Researcher: A tyrosine near the end of a helix stands out at this site on the YbjN domain-containing protein, the target of an 82-residue minibinder.

Target sequence: MTLFDLVVETLKTDDWSFNIVEPGETIAFGITLDSGQFRCYFCVDDENDCIQLVTVMPAAAPAEKFAPLCEFICRANYGLPLGGLAIDLTDGEMQYKTSISLHDVPANMNMIRNLMYPNFTMVDLYFPALMKIVYGDVDPETMMAIIDQQLEDEDDEDEDDDFLNDHFSPHDLN

Starting binder: RVLRPLTKEEIEQAKEILKRAGLEPKDIKEGDTVHLKIIKGEEINYQSVKVDENGEFDFQPVSDEEAEELEKSKSVLTIPLN

Backbone model:
């Protein structure tokens, strides 16, 4: 089974609708996230045993915003453990990319899922930030601080989820 | 394509979508315009969005000439409506 075939089988198994754009190389699909709708591309290189997932932001940046966006992307990428933001300075297209190298590694469907879900999670976090810089003229350092605060608040919500588990314990054994 | 005003329900749906995409009226500089590509089924409707004197989003259809230019632009935010 090629890596391309593995991506196709993972998408079928998980009930994704997709189109093969270039047989053996490129698969396209769309996703609806909380922050919007996005075009996604799996780019498979079976010769070099690598897979990349690209999620394209549904608006390109105008040239006058390139400098603040490059600063923001640099700040955001510095701390990212998986994938990163990119901007094409020829046309302002922005992307989030996750990738994996599988040279001499037996690959499985969970590796494909691990390219997908962290990508989508980060897109939902960063796309609104990109839009505030593009249209709202928010300073990149200020926007990065807002993102950092949002990440801290999400960690606190995980602790609060334990509160709900306490709610189910007390009444069952009498 | 169809260049028409949004209905009241479409305006409320578009406002919610813009908010989820990170854009509220306070986020738009006075004098700036956001261009939207509104997709509803097979209907495509291009809108310009500004902030009015009351601090609210004002949605206006673009002209046919503007729509032709926006079809070539990547700086248009695409919004699906139900």
């Amino acid at each position: 089974m090629t890596l391309f075939d593995l991506v196709v089988e993972t998408l079928k198994t998980d009930d994704w609708s997709f189109n093969i754009v270039e047989p053996g190389e490129t698969i396209a699909f769309g996703i609806t996230l909380d922050s919007g709708q996005f075009r996604c591309y799996f780019c498979v290189d079976d010769e070099n045993d690598c897979i990349q997932l690209v999620t394209v932001m549904p608006a390109a940046a105008p040239a006058e915003k390139f400098a603040p966006l490059c600063e923001f992307i640099c700040r955001a990428n510095y701390g990212l453990p998986l994938g990163g933001l990119a901007i094409d300075l020829t046309d302002g297209e922005m992307q989030y990319k996750t990738s994996i190298s599988l040279h001499d590694v037996p690959a499985n469907m969970n590796m494909i899922r691990n390219l997908m879900y962290p990508n989508f999670t980060m897109v939902d976090l960063y796309f609104p930030a990109l839009m505030k810089i593009v249209y709202g003229d928010v300073d990149p350092e200020t926007m990065m601080a807002i993102i950092d605060q949002q990440l801290e608040d999400e960690d606190d919500e995980d602790e609060d989820d334990d509160f709900l588990n306490d709610h189910f314990s007390p009444h069952d054994l009498n | 394509r169809v260049l028409r005003p949004l209905t009241k329900e479409e305006i409320e749906q578009a406002k919610e979508i813009l908010k989820r995409a990170g854009l509220e009226p306070k986020d738009i500089k006075e004098g700036d315009t956001v261009h939207l590509k509104i997709i509803k089924g097979e209907e495509i409707n291009y809108q310009s969005v500004k902030v009015d004197e009351n601090g609210e989003f004002d949605f206006q259809p673009v002209s046919d000439e503007e729509a032709e230019e926006l079809e070539k632009s990547k700086s248009v935010l695409t919004i699906p409506l139900n």

How do they meet?

Modeller: Every structure and effect on binding here is a computed prediction, with no laboratory measurement behind it. Binder L23, I28 and V34 gather around that tyrosine, target Y135. Binder K74, S75 and L77 follow the target's P58 to A60 loop, while binder R20 pairs with target D34.

Researcher: Does the first swap in the binder, E42D, sacrifice binding strength?

Modeller: No, predicted strength is preserved. This loop position keeps its negative charge on a shorter side chain, and neither version makes lasting contact with the target. The starting design remains the incumbent, the best so far and the basis for the next step.

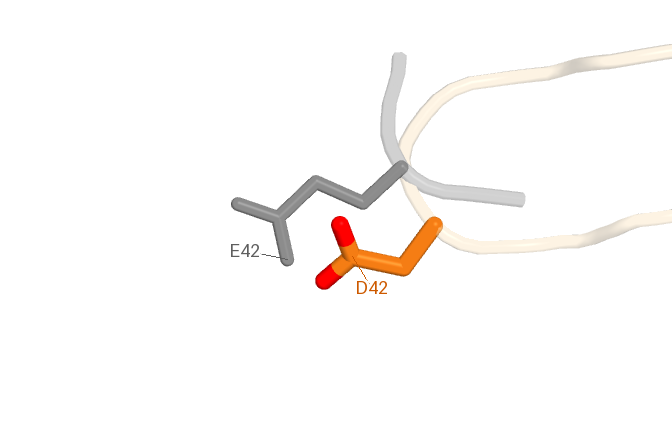
E42D, with the old side chain gray and the new one orange; target residues, blue in close-ups, are too distant to appear here. Dashes in these pictures mark polar contacts in a single prediction; some don't hold up in repeat predictions, and the text doesn't count them.

Researcher: What is the expected affinity change for S75N?

Modeller: A predicted increase, so it joins the incumbent. The serine, in a loop, hydrogen-bonds to the backbone of target A60 and, through its own backbone, to target Y135. Asparagine instead rests against target P62, and binder K29 gains a backbone-to-backbone hydrogen bond with Y135. The benefit may come from the binder settling differently across the site.

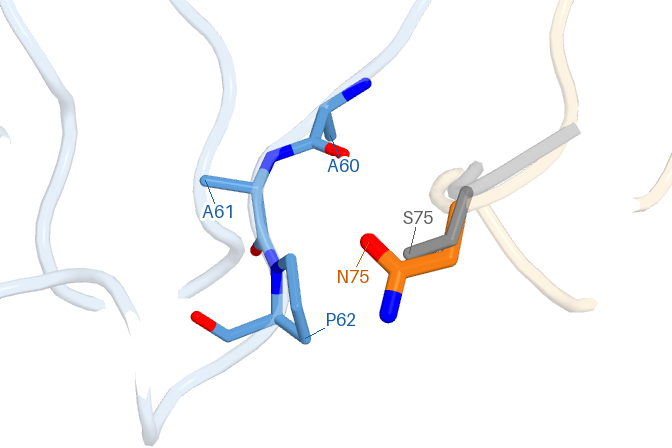
S75N beside target A60, A61 and P62.

Researcher: What would you expect L77F/P80A to do to binding strength, if anything?

Modeller: Probably nothing, and the incumbent stays. In the binder's fourth strand, phenylalanine keeps leucine's contacts with target P58 and A59 and reaches the hydrophobic F127 and M131. Alanine only grazes target Q37, where proline sits snugly. Binder T78 gains a backbone hydrogen bond to target P58, but binder K29 loses its bond to Y135, so gains and losses may cancel.

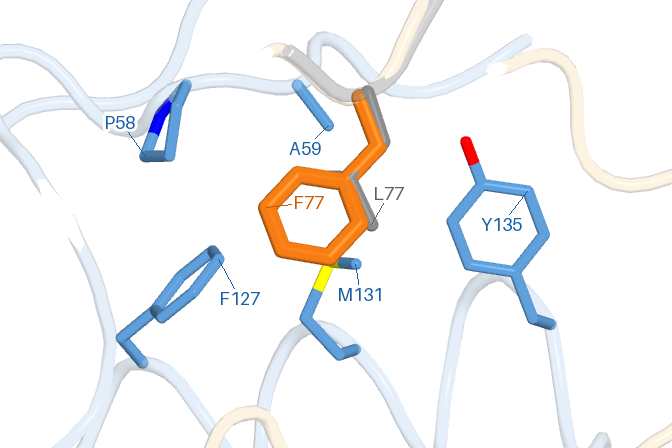
L77F with target P58, A59, F127, M131 and Y135.

Researcher: Does I17S/P80V cost binding strength?

Modeller: No, predicted strength improves, and both swaps carry forward. Position 17, in the binder's first helix, has no stable target contact either way. Valine lies against target Q37 as proline does, and binder T78 gains a backbone hydrogen bond with target P58. Valine generally suits a strand better than proline, but neither swap is tested alone, so neither can take the credit.

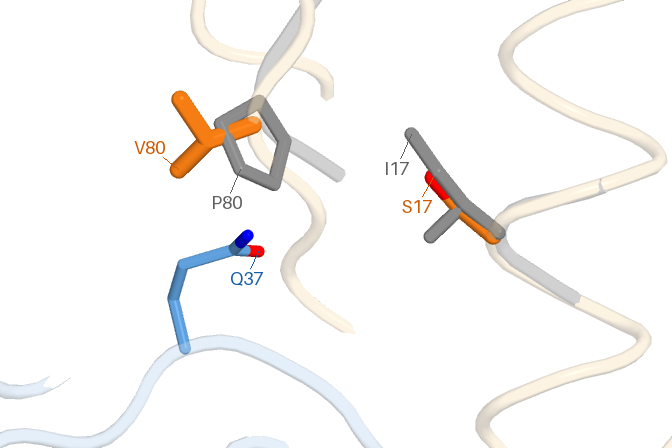
P80V and I17S, with target Q37.

Researcher: What affinity change is expected for K50T?

Modeller: None to speak of in the prediction, so the incumbent stands. Neither lysine nor threonine engages the target from this spot in the second strand, which probably makes the charge dispensable.

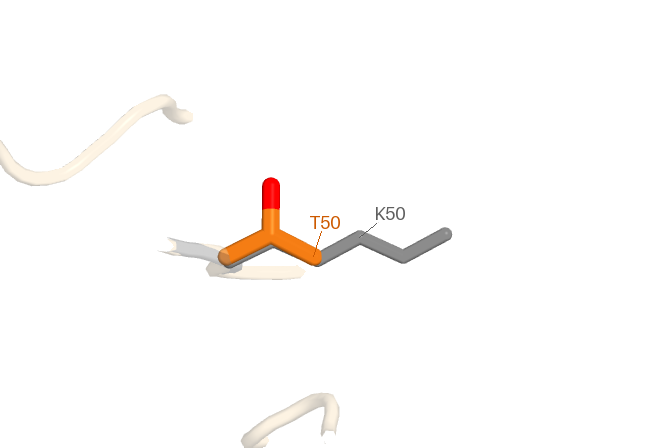
K50T, with no target residue near enough to draw.

Researcher: Tell me what you would expect R20D to do to binding.

Modeller: Probably nothing; the incumbent keeps R20. From the first helix, arginine forms a salt bridge with target D34 and touches S35. Aspartate retains only the S35 contact. That even a charge reversal is tolerated suggests the bridge contributes little.

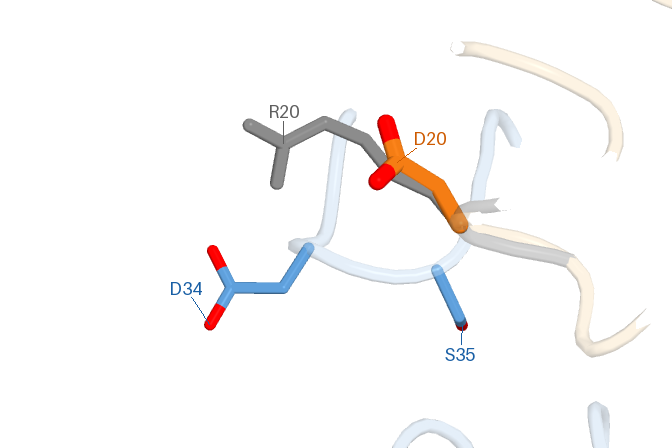
R20D near target D34 and S35.

Researcher: Does G22Y/V76R sacrifice binding strength?

Modeller: Yes, predicted strength falls sharply, and both loop swaps are dropped. Tyrosine keeps glycine's backbone hydrogen bond to target K132 and adds contact with P128. Binder residue 76 only brushes target P58, A59 and Y135, plus A60 as arginine. Binder R20 loses its salt bridge, though that seems expendable. The contacts explain little; the loop may need glycine's flexibility, but either swap could be responsible.

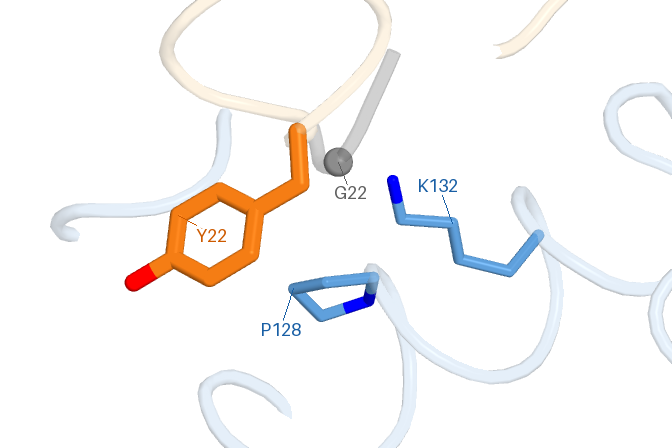
G22Y beside target P128 and K132.

Researcher: What is the expected affinity change for K74R/T78L?

Modeller: Essentially none is predicted, leaving the incumbent in place. In the binder's loop, arginine reproduces lysine's salt bridges with target D91 and E93 and its backbone bond to A60, so either positive residue appears to serve. On the strand, leucine keeps threonine's backbone bond to target P58 and adds packing there, without evident benefit.

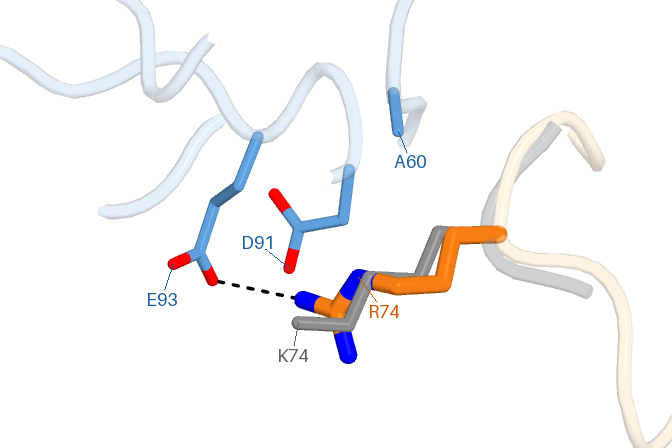
K74R with target A60, D91 and E93.

Researcher: What would you expect from L23N/I79A?

Modeller: Probably much weaker binding, so the incumbent holds. Loop residue L23 nestles against target M131 and Y135, while strand residue I79 hardly reaches target Q37. The variant cannot be placed reliably on the target, so its contacts are unknown. A polar asparagine plausibly suits that hydrophobic patch poorly, though alanine could also unsettle the binder's strand.

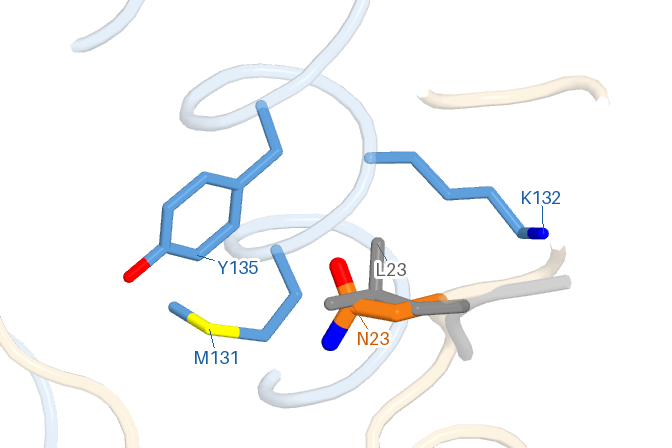
L23N overlaid on the incumbent's pose, with target M131, K132 and Y135.

Researcher: Does D32T give up binding strength?

Modeller: No, modelled strength improves, making this the new incumbent. Aspartate in this loop has no consistent partner on the target, whereas threonine leans against Y135. An uncharged side chain with a methyl group is probably a better neighbour for the aromatic ring. Binder R20 loses its bridge to target D34, again suggesting that it matters little.

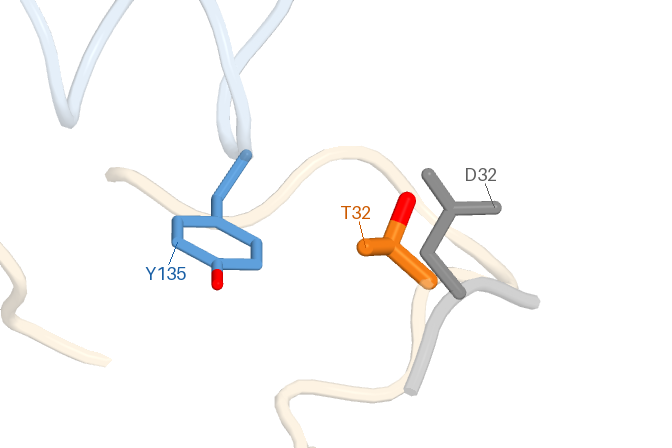
D32T beside target Y135.

Researcher: What affinity change do you expect for G22F?

Modeller: A large predicted decrease, so glycine stays. Phenylalanine preserves the backbone hydrogen bond to target K132 and adds packing against P128 and K132, so the contacts do not explain the loss. This swap comes alone and echoes the step containing G22Y. I infer that the loop needs a shape glycine adopts easily, or accommodates a ring poorly.

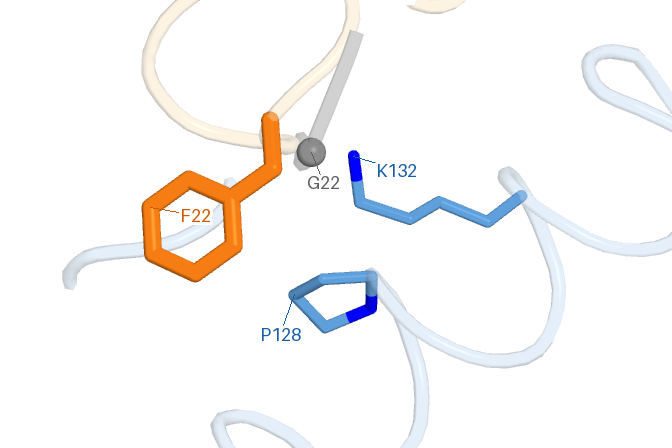
G22F near target P128 and K132.

Researcher: What should L23V/L77I do to binding, if anything?

Modeller: It is predicted to weaken it, and the pair is set aside. The shorter valine keeps leucine's contact with target M131 but misses Y135. At binder 77, isoleucine retains target A59 and exchanges P58 for M131 and Y135. Binder I28 gains contact with Y135, but T32 loses it, and K29 loses both its backbone bond there and its contact with target G136. A disturbed grip around the tyrosine may be the cost, from either swap or both.

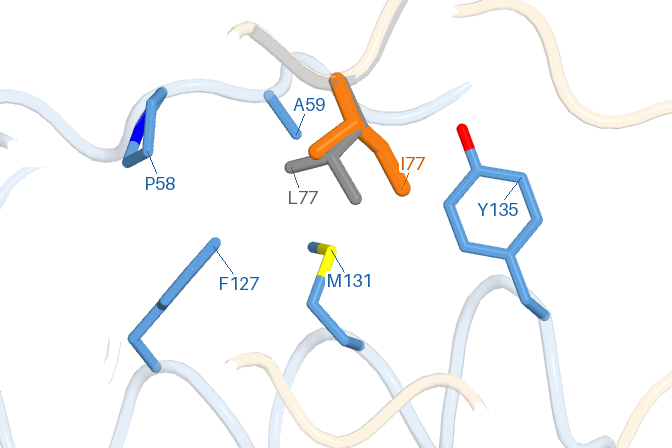
L77I among target P58, A59, F127, M131 and Y135.

Researcher: Does V34I sacrifice binding strength?

Modeller: No, computed strength is preserved, and the incumbent is unchanged. Both side chains meet target Y135 from the binder's first strand. Both are branched and hydrophobic, and the extra carbon seems to fit without adding anything.

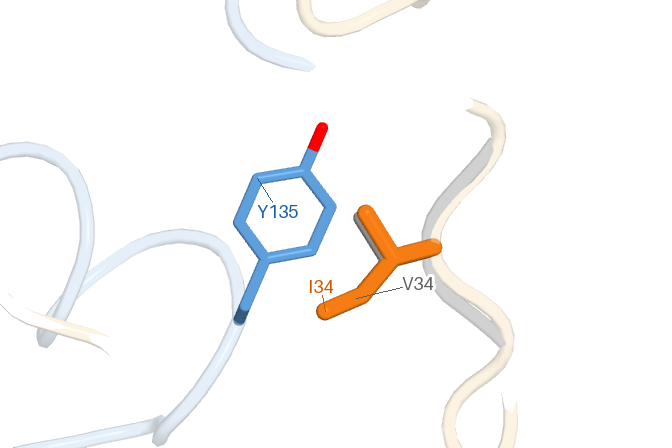
V34I next to target Y135.

Researcher: What is the expected affinity change for V34Y/I79W?

Modeller: A steep predicted decrease; neither swap is kept. The new tyrosine still meets target Y135, while tryptophan skims target G36 and Q37, engaging scarcely more than isoleucine. Binder T32 loses contact with target Y135, binder K29 with G136, and binder R20 with S35. The added bulk may displace neighbours, though the two swaps' effects cannot be separated.

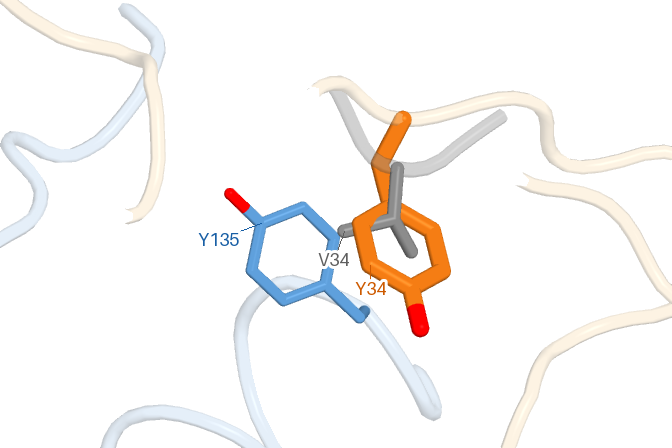
V34Y with target Y135.

Researcher: Tell me how you would expect L23W/T78I to affect binding.

Modeller: I expect it to weaken binding greatly, so the incumbent remains. Tryptophan touches target M131 and Y135 as leucine does, and isoleucine keeps threonine's backbone bond to target P58 while adding packing. However, binder K74 loses its bridge to target D91, binder L77 its contact with P58, and binder R20 its contact with S35. Since leucine at 78 is tolerated alongside K74R, the bulky tryptophan is the likelier cause, though it is not isolated.

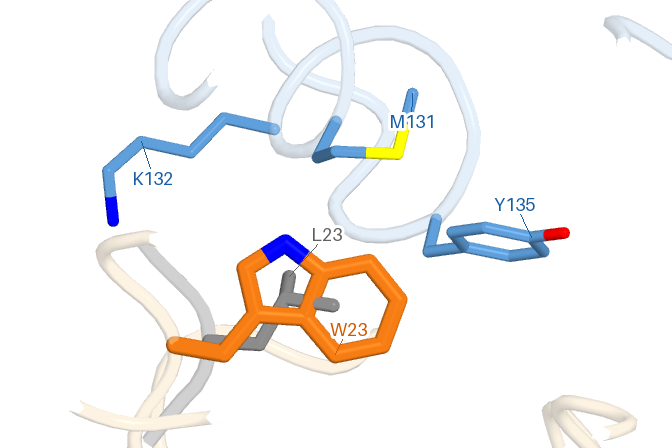
L23W beside target M131, K132 and Y135.

Researcher: Which design is best overall?

Modeller: The incumbent carrying I17S/D32T/S75N/P80V. It is predicted to bind far better than the start, with a confidently modelled interface.

Final sequence: RVLRPLTKEEIEQAKESLKRAGLEPKDIKEGTTVHLKIIKGEEINYQSVKVDENGEFDFQPVSDEEAEELEKSKNVLTIVLN

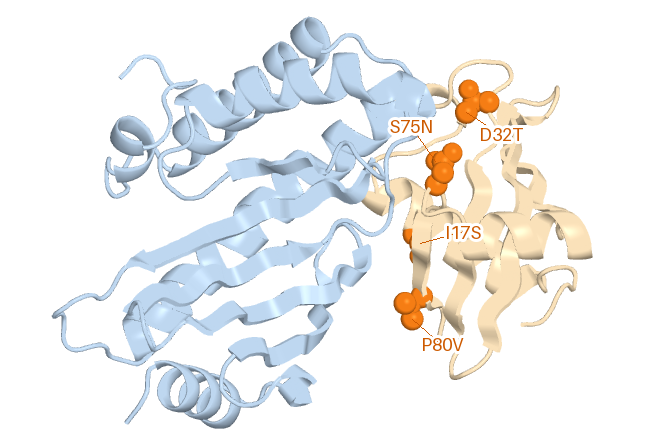
The final complex, with the target pale blue, the binder pale orange and side chains that differ from the start as orange spheres.

Researcher: What does this target want from a binder?

Modeller: The predictions favor modestly sized, uncharged side chains around target Y135: binder leucine at 23, which also meets target M131, threonine at 32, and valine or isoleucine at 34. Binder K29 adds a backbone bond to that tyrosine and a salt bridge with target D137, while target K132 pairs with binder D27 and the backbone of G22.

Along the target's P58 to P62 loop, they favor a positive binder residue at 74, facing target D91 and E93, asparagine at 75, a hydrophobic residue such as leucine at 77, and a backbone bond from 78. Valine at 80, against target Q37, is favored together with serine at 17. The salt bridge from binder R20 appears optional.

They disfavor an aromatic ring in place of binder G22. With less certainty, because those swaps come in pairs, they also argue against making binder 23 smaller, polar or much larger, and against large aromatics at 34 and 79 together. Extra contact alone does not reliably improve predicted binding.